Q: The target is the CutA1 divalent ion tolerance protein from Methanohalophilus, possibly one domain of it: MEFIIVYITTSDTVEARNIASELVSQGLVACVNMYPIRSVFMWEGEVNEDDEVVLFAKTTKNNFEPIRKLVRSIHSYELPAIVSWNIEGDSEFLEWISTSVSH
The starting binder is a nanobody, numbered sequentially along the chain: QVQLVESGGGLVQPGGSLRLSCVASGFTFDYRYANWFRQAPGKEREFVAGVLPGTDTLYYADSVKGRFTVSRDDAKNTVYLQMNSLKPEDTGVYYCKRVIAESGRKLWGQGTQVTVSS

Modelled complex:
Amino acid sequence: MEFIIVYITTSDTVEARNIASELVSQGLVACVNMYPIRSVFMWEGEVNEDDEVVLFAKTTKNNFEPIRKLVRSIHSYELPAIVSWNIEGDSEFLEWISTSVSH
Amino acid sequence: QVQLVESGGGLVQPGGSLRLSCVASGFTFDYRYANWFRQAPGKEREFVAGVLPGTDTLYYADSVKGRFTVSRDDAKNTVYLQMNSLKPEDTGVYYCKRVIAESGRKLWGQGTQVTVSS
């Protein structure tokens, strides 16, 4: 079983909390951390800077696609950042993730 | 140019009503994200009411629930905040925030002052 963190950028705390709550309530993730961030990006030929809130969601690799579909359906951006990476960790914590998302 | 302009603020007595408007220009309005925030003097900006993307669900801060209503008029590219039963603690500058879906760029209006005082 592969464990992952899913990284999702959102427009603010309101959107972040809504997405995080939906992911947890549907059993797709075990938990979500929310962090305020400052983002720099290109739009219409200009460098833009804005405040965002990023989500770090802890889950298993098999849940990535369901998470991506759900997030795309409720996200304010047409193309939000939704990326993941594999994690290693304390075996009891990873077991907790597995049991939290197995429903 | 992409702009948001709030209007409809003013001075009102406790128990009164105001209707705020947020008009977007310079892009096709995407109301998937249309949220109202407010800021009282010396305080941080706080969420008031808005629309959840994708589900078209309206949601409200506990302090305004039952008193405020969000609505929209797509033909006028406008989002409204109807504020009823106003209280002195509702005093502040009200801002509209929207997101350009294609880029994720956030837009804020310049704000409209609401003052609730006897």
Structures and binding verdicts alike are computed, not measured. Trial 1 makes two CDR3 mutations to the parent sequence: isoleucine 100 to proline and arginine 105 to valine. Are they affinity-enhancing, affinity-reducing or affinity-neutral?

A: Affinity-reducing, by prediction. In the parent sequence, Ile100 has no steady contact and Arg105 only grazes the target's Trp43 and Asn48. With both mutations, the model finds no reliable placement. Valine is shorter than arginine, which may limit its reach, but the pair can't be separated. The parent sequence stays.

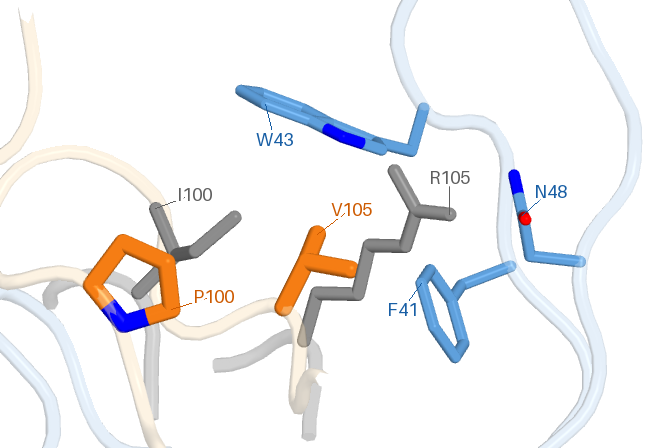
Isoleucine 100 to proline and arginine 105 to valine near the target's Phe41, Trp43 and Asn48 (blue), with old side chains gray and new ones orange. These views use one predicted model apiece and draw its polar contacts as dashes; the text goes by what most predictions agree on, which may be fewer bonds.

Q: Trial 2 joins arginine 32 to glutamine, in CDR1, with serine 103 to glutamate, in CDR3. Stronger binder, weaker binder or no change?

A: Weaker binder, as modelled. Arg32 lightly touches the target's His75, Ser76 and Tyr77, while Ser103 lies against its Trp43. Neither contact can be confirmed in the variant. The mutations remove a positive charge and add a negative one, probably a poor trade near target acids such as Glu44 and Glu78. The parent sequence is unchanged.

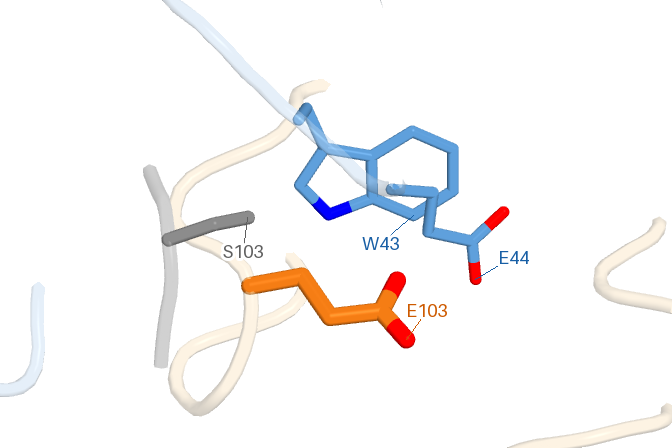
Serine 103 to glutamate, beside the target's Trp43 and Glu44.

Q: Trial 3 is a single CDR2 mutation, glycine 54 to methionine. Would it hurt the binder's grip on the target?

A: Yes, it is predicted to weaken binding. Gly54 just brushes the target's Ser73 and Ile74, and the variant yields no dependable pose. Methionine is far larger than glycine, so crowding is a possible reason, though the contacts don't prove it. Glycine stays.

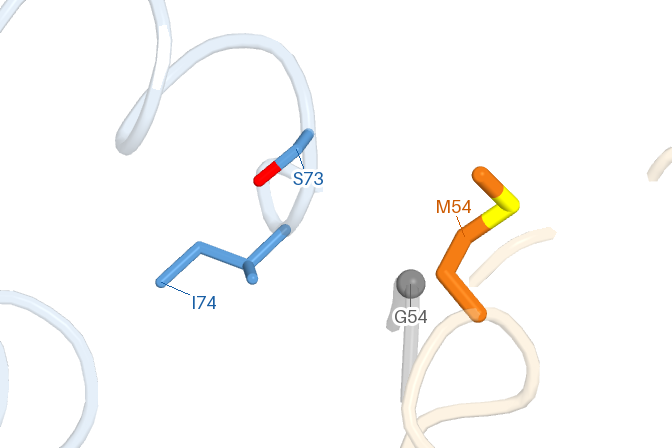
Glycine 54 to methionine, near the target's Ser73 and Ile74.

Q: Trial 4 pairs threonine 55 to methionine, in CDR2, with valine 99 to glutamine, in CDR3. How would that change the interaction with the target?

A: It would weaken it, according to the model. Thr55 has only a light touch on the target's Ile74, but Val99 sits against its Ser76 and Tyr77. The variant's binding arrangement is uncertain. Glutamine's polarity may suit the ring of Tyr77 less well than valine does, though threonine 55 changes too. Neither mutation is kept.

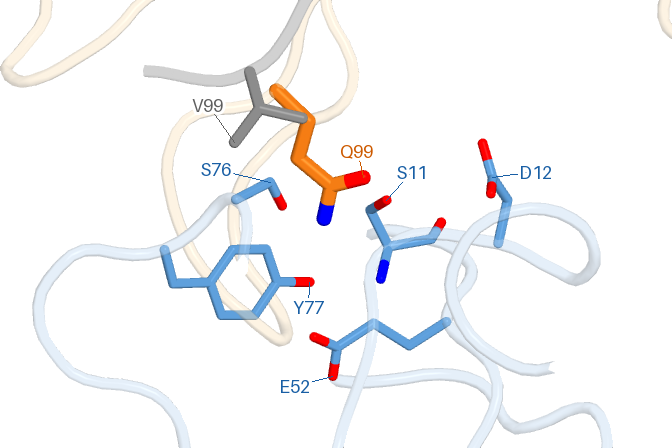
Valine 99 to glutamine, laid onto the earlier design's pose, near target residues including Ser76 and Tyr77.

Q: Trial 5 changes two CDR3 residues: glutamate 102 to methionine and arginine 105 to tyrosine. Should I prioritize it when choosing which binders to make?

A: No, deprioritize it; predicted binding falls. Glu102 lies against the target's Trp43 but close to Glu78, which is also negative; Arg105 grazes Trp43 and Asn48. Removing the like charge might be expected to help, yet the variant has no convincing pose. The contacts don't explain why. The parent sequence stays.

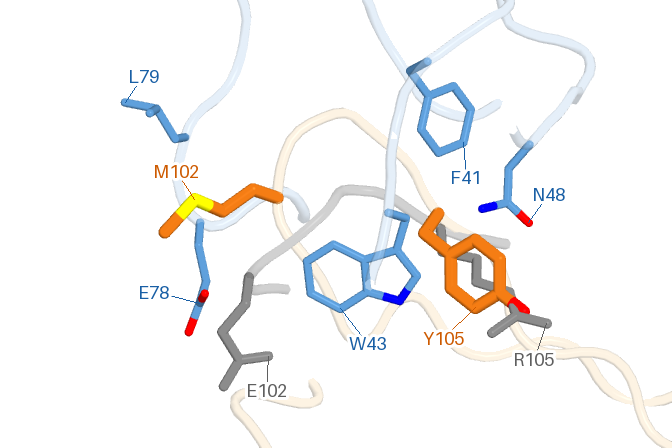
Glutamate 102 to methionine and arginine 105 to tyrosine, near target residues including Trp43, Asn48 and Glu78.

Q: Trial 6 combines arginine 32 to tryptophan, in CDR1, with tyrosine 59 to glycine, in CDR2. How would you categorise it: affinity-enhancing, reducing or neutral?

A: Affinity-reducing, by prediction. Arg32 makes light contact with the target's His75, Ser76 and Tyr77, and Tyr59 covers its Val14. Glycine has no side chain to cover Val14, which may contribute, but the tryptophan arrives at the same time. The model can't place this variant with confidence, and both mutations are dropped.

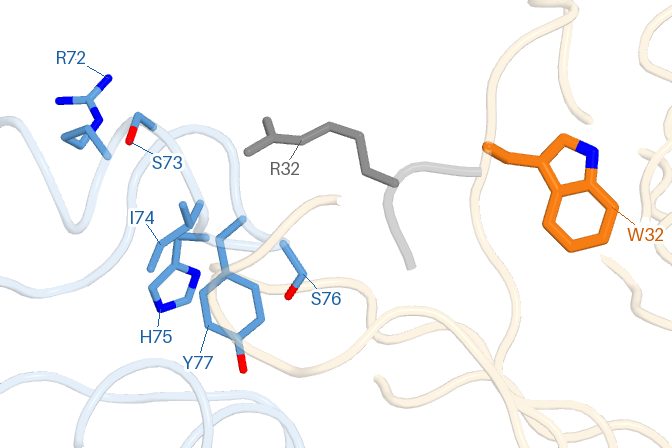
Arginine 32 to tryptophan, laid onto the earlier design's pose, near target residues including His75, Ser76 and Tyr77.

Q: Trial 7 changes only arginine 105, in CDR3, to leucine. Stronger binder, weaker binder or no change?

A: Stronger binder, as modelled. Where arginine grazed the target's Trp43 and Asn48, leucine rests firmly against Phe41, Trp43, Asn48 and Asp50. A nonpolar side chain probably suits those two aromatic rings. Nearby, Val99 trades Ser76 for Ser11, while Lys106 gains hydrogen bonds to the backbone of Ser11 and Asp51 and loses one to Tyr77. Leucine 105 joins the parent sequence.

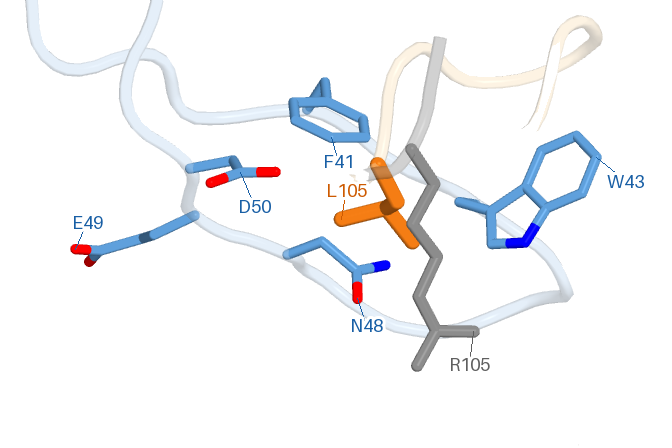
Arginine 105 to leucine, near target residues including Phe41, Trp43, Asn48 and Asp50.

Q: Trial 8 makes three mutations: tyrosine 33 to histidine in CDR1, leucine 52 to phenylalanine in CDR2 and serine 103 to arginine in CDR3. Would this variant hurt the binder's grip on the target?

A: Yes, it is predicted to weaken binding greatly. Tyr33 hydrogen-bonds to the target's Asp12 and also touches Ser76; Leu52 lies against Asn18, and Ser103 against Trp43. None of these contacts is reliably retained. Phenylalanine and arginine are bulkier than what they replace, so poor fit is plausible, but no single mutation can be blamed. All three are rejected.

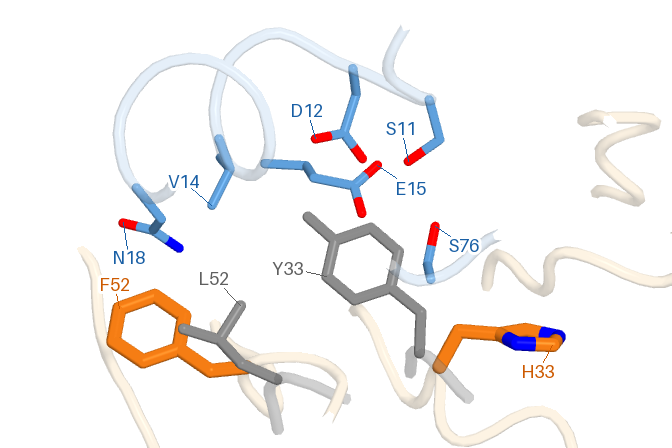
Tyrosine 33 to histidine and leucine 52 to phenylalanine, near target residues including Asp12, Asn18 and Ser76.

Q: Trial 9 combines glycine 54 to methionine, in CDR2, with valine 99 to leucine and leucine 105 to phenylalanine, both in CDR3. How would this change the interaction with the target?

A: It would weaken it greatly, the predictions say. Val99 touches the target's Ser11 and Tyr77, and Leu105 covers Phe41, Trp43, Asn48 and Asp50; Gly54 only brushes Ser73. No secure pose emerges. Every mutation adds bulk, so overcrowding is a reasonable inference, with the blame undivided. The parent sequence keeps leucine 105.

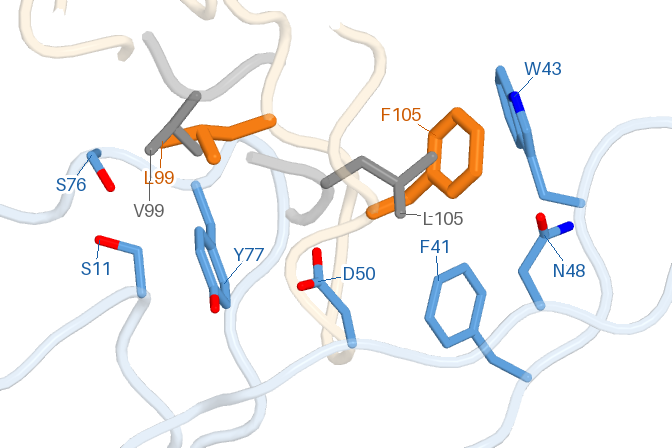
Valine 99 to leucine and leucine 105 to phenylalanine, near target residues including Ser11, Phe41, Trp43 and Tyr77.

Q: Trial 10 makes two CDR2 mutations: proline 53 to lysine and tyrosine 59 to phenylalanine. Should I prioritize it?

A: Yes, prioritize it; predicted binding rises. Lys53 gives up proline's contact with the target's His75 and Ser76 and finds no steady replacement. Phe59 still covers Val14 and now reaches Asn18; losing the polar hydroxyl may suit Val14. Elsewhere, Arg32 gains contact with Glu78 and a hydrogen bond to Tyr77's backbone, Tyr33 loses its hydrogen bond to Asp12, and Asp30 replaces Glu102 as the like charge near Glu78. Both mutations carry forward, sharing the credit.

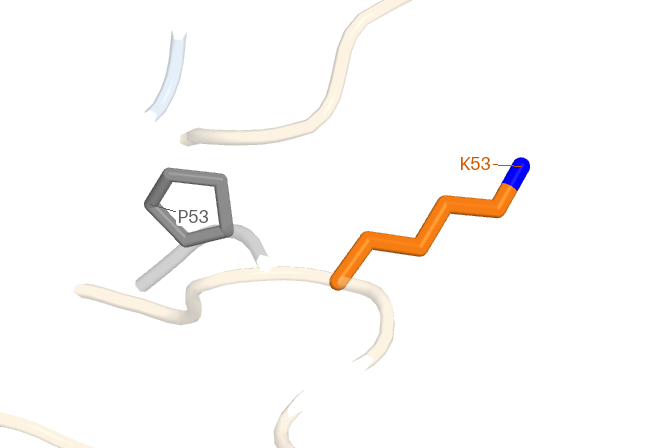
Proline 53 to lysine, with the old binder laid onto the new pose and no target residue close enough to be drawn.

Q: Trial 11 changes leucine 105, in CDR3, to proline. Affinity-enhancing, affinity-reducing or affinity-neutral?

A: Strongly affinity-reducing, by prediction. Leu105 lies against the target's Phe41, Trp43 and Asp50, and with proline the pose is no longer trustworthy. Proline's smaller side chain probably covers the two aromatic residues less well. As the only mutation, it accounts for the whole drop. Leucine stays.

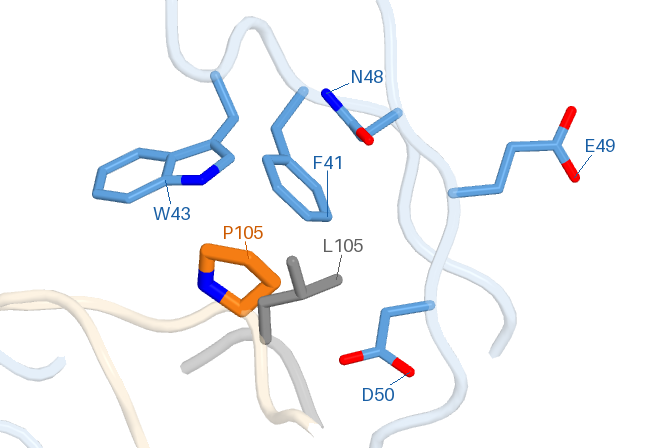
Leucine 105 to proline, near target residues including Phe41, Trp43 and Asp50.

Q: Trial 12 combines phenylalanine 29 to tyrosine and tyrosine 31 to phenylalanine, both in CDR1, with glycine 54 to methionine, in CDR2. Stronger binder, weaker binder or no change?

A: Much stronger binder, as modelled. Tyr29 keeps phenylalanine's contact with the target's Trp43 and Glu44 and adds a hydrogen bond to Glu44, a likely benefit of its hydroxyl. Residue 31 has no steady contact before or after, and Met54 merely brushes Ser73. Tyr33 and Asn35 gain hydrogen bonds to Asp12, and Tyr33 also reaches Glu15. In exchange, Arg32 loses hydrogen bonds to the backbone of His75 and Tyr77, and Ala101 loses contact with Glu78. All three mutations enter the parent sequence, their separate contributions unknown.

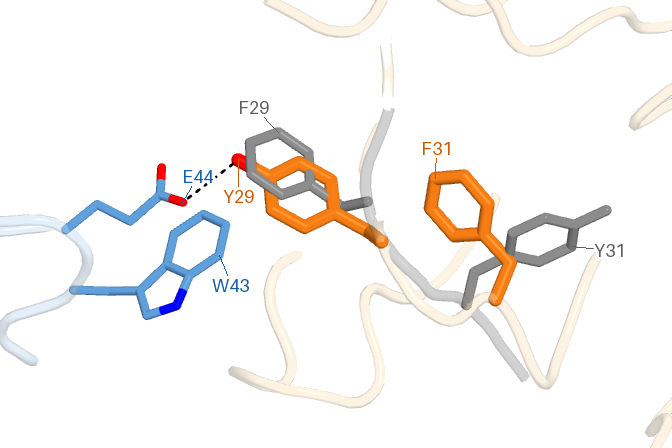
Phenylalanine 29 to tyrosine and tyrosine 31 to phenylalanine, near the target's Trp43 and Glu44.

Q: Trial 13 changes leucine 105, in CDR3, to asparagine. Would it hurt the binder's grip on the target?

A: Yes, it is predicted to weaken binding greatly. Leu105 covers the target's Phe41, Trp43, Asn48 and Asp50; Asn105 holds none of them steadily, and the whole binder shifts. Asparagine's polarity is probably a poor match for the aromatic pair. Leucine stays.

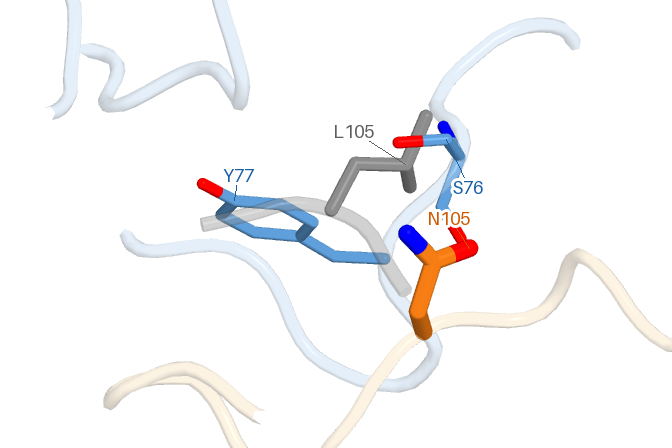
Leucine 105 to asparagine, with the old binder laid onto the new pose, near the target's Ser76 and Tyr77.

Q: Trial 14 pairs arginine 32 to lysine, in CDR1, with glycine 104 to arginine, in CDR3. How would that change the interaction with the target?

A: It would weaken it greatly, according to the model. Arg32 lies against the target's Ser76 and Glu78, whereas Lys32 only skims His75. Arg104 does gain contact with Tyr77, and Val99 with Ser76. But Tyr29 loses Glu44, Asn35 its hydrogen bond to Asp12, and Leu52 its contact with Ile74. Glu102 also returns close to Glu78, where like charges probably repel. The parent sequence is unchanged.

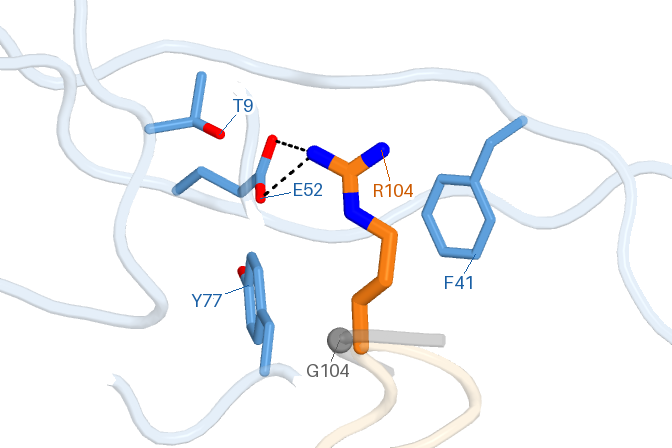
Glycine 104 to arginine, near target residues including Phe41, Glu52 and Tyr77.

Q: Trial 15 changes alanine 34, in CDR1, to serine. Should I prioritize it?

A: No particular reason; predicted binding is about the same. Residue 34 has no steady target contact with either side chain. Asn35 loses its hydrogen bond to the target's Asp12, yet the verdict barely moves. A small change at a position off the interface plausibly matters little. Alanine stays.

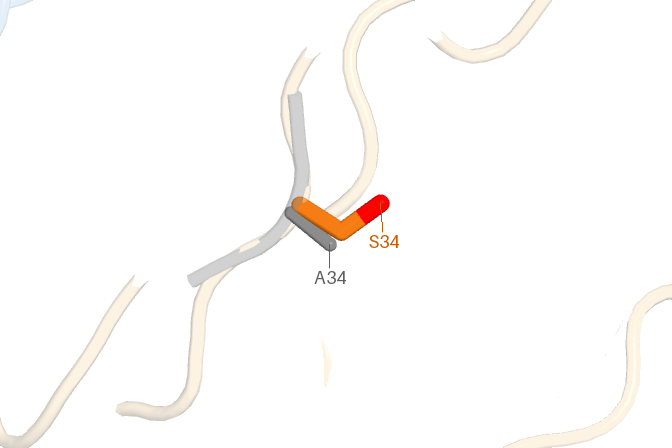
Alanine 34 to serine, with no target residue close enough to be drawn.

Q: Trial 16 makes three mutations: tyrosine 29 to phenylalanine in CDR1, leucine 52 to alanine in CDR2 and valine 99 to isoleucine in CDR3. How would you categorise it: affinity-enhancing, reducing or neutral?

A: Strongly affinity-reducing, by prediction. Tyr29 touches the target's Trp43 and Glu44 and hydrogen-bonds to Glu44; Leu52 rests against Ile74, and Val99 against Ser11 and Tyr77. The variant has no well-defined pose. Phenylalanine lacks the hydroxyl and alanine is smaller than leucine, so both could cost contacts, but the shares are unknown. None is adopted.

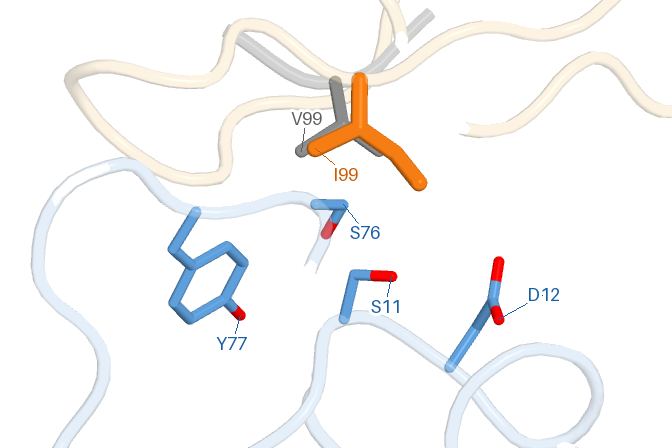
Valine 99 to isoleucine, near target residues including Ser11, Ser76 and Tyr77.

Q: Trial 17 combines tyrosine 29 to serine, in CDR1, with valine 99 to asparagine, in CDR3. Stronger binder, weaker binder or no change?

A: Much weaker binder, as modelled. The same contacts are at stake: Tyr29 with the target's Trp43 and Glu44, Val99 with Ser11 and Tyr77. Neither is confidently kept. Serine has a hydroxyl but no aromatic ring to lay against Trp43, a likely loss, though asparagine 99 may share the blame. The parent sequence stands.

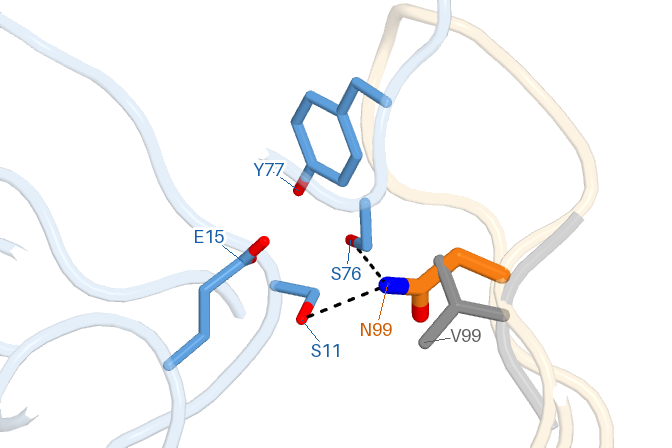
Valine 99 to asparagine, near target residues including Ser11, Ser76 and Tyr77.

Q: Which design is best overall, and what does it carry?

A: It is the parent sequence from trial 12, with tyrosine 29, phenylalanine 31, lysine 53, methionine 54, phenylalanine 59 and leucine 105. Its predicted binding is far better than the starting design's, and its modelled interface is confident: QVQLVESGGGLVQPGGSLRLSCVASGFTYDFRYANWFRQAPGKEREFVAGVLKMTDTLFYADSVKGRFTVSRDDAKNTVYLQMNSLKPEDTGVYYCKRVIAESGLKLWGQGTQVTVSS

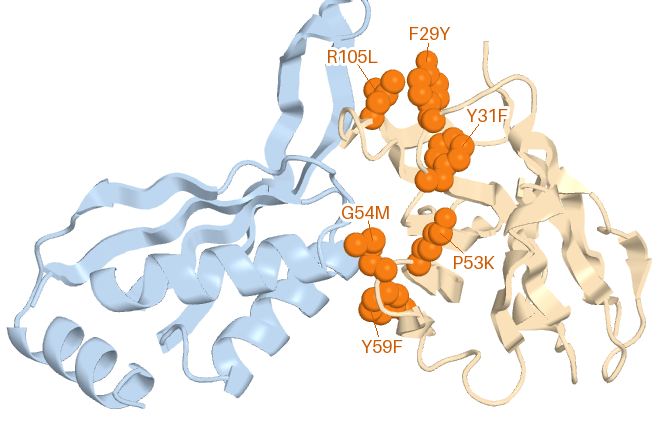
The whole final complex, with the target pale blue, the binder pale orange and the side chains that differ from the start shown as orange spheres.

Q: So what does this target want from a binder?

A: The clearest lesson is at position 105. The predictions favor leucine there, against the target's Phe41 and Trp43; proline and asparagine each fail alone, while valine, tyrosine and phenylalanine fail only in combinations.

At 29, they favor tyrosine, whose ring meets Trp43 and whose hydroxyl can serve Glu44. At 59, phenylalanine suits Val14. Both gains came alongside other mutations, so they are less certain. Valine looks best kept at 99, since glutamine, leucine, isoleucine and asparagine all sit in weaker variants, though never alone.

The target's acids favor positive partners: Lys97 pairs with Asp12, Lys106 with Asp50, and Arg32 lies near Glu78. The two lysines were never varied, and Arg32 only in combinations. Tyr33 and Leu52 also seem worth keeping, with the same caution.

Avoid polar or undersized side chains at 105, and be wary of extra negative charge near Glu44 and Glu78. Judge methionine 54 in context: alone it weakens the starting design, yet it belongs to the best one.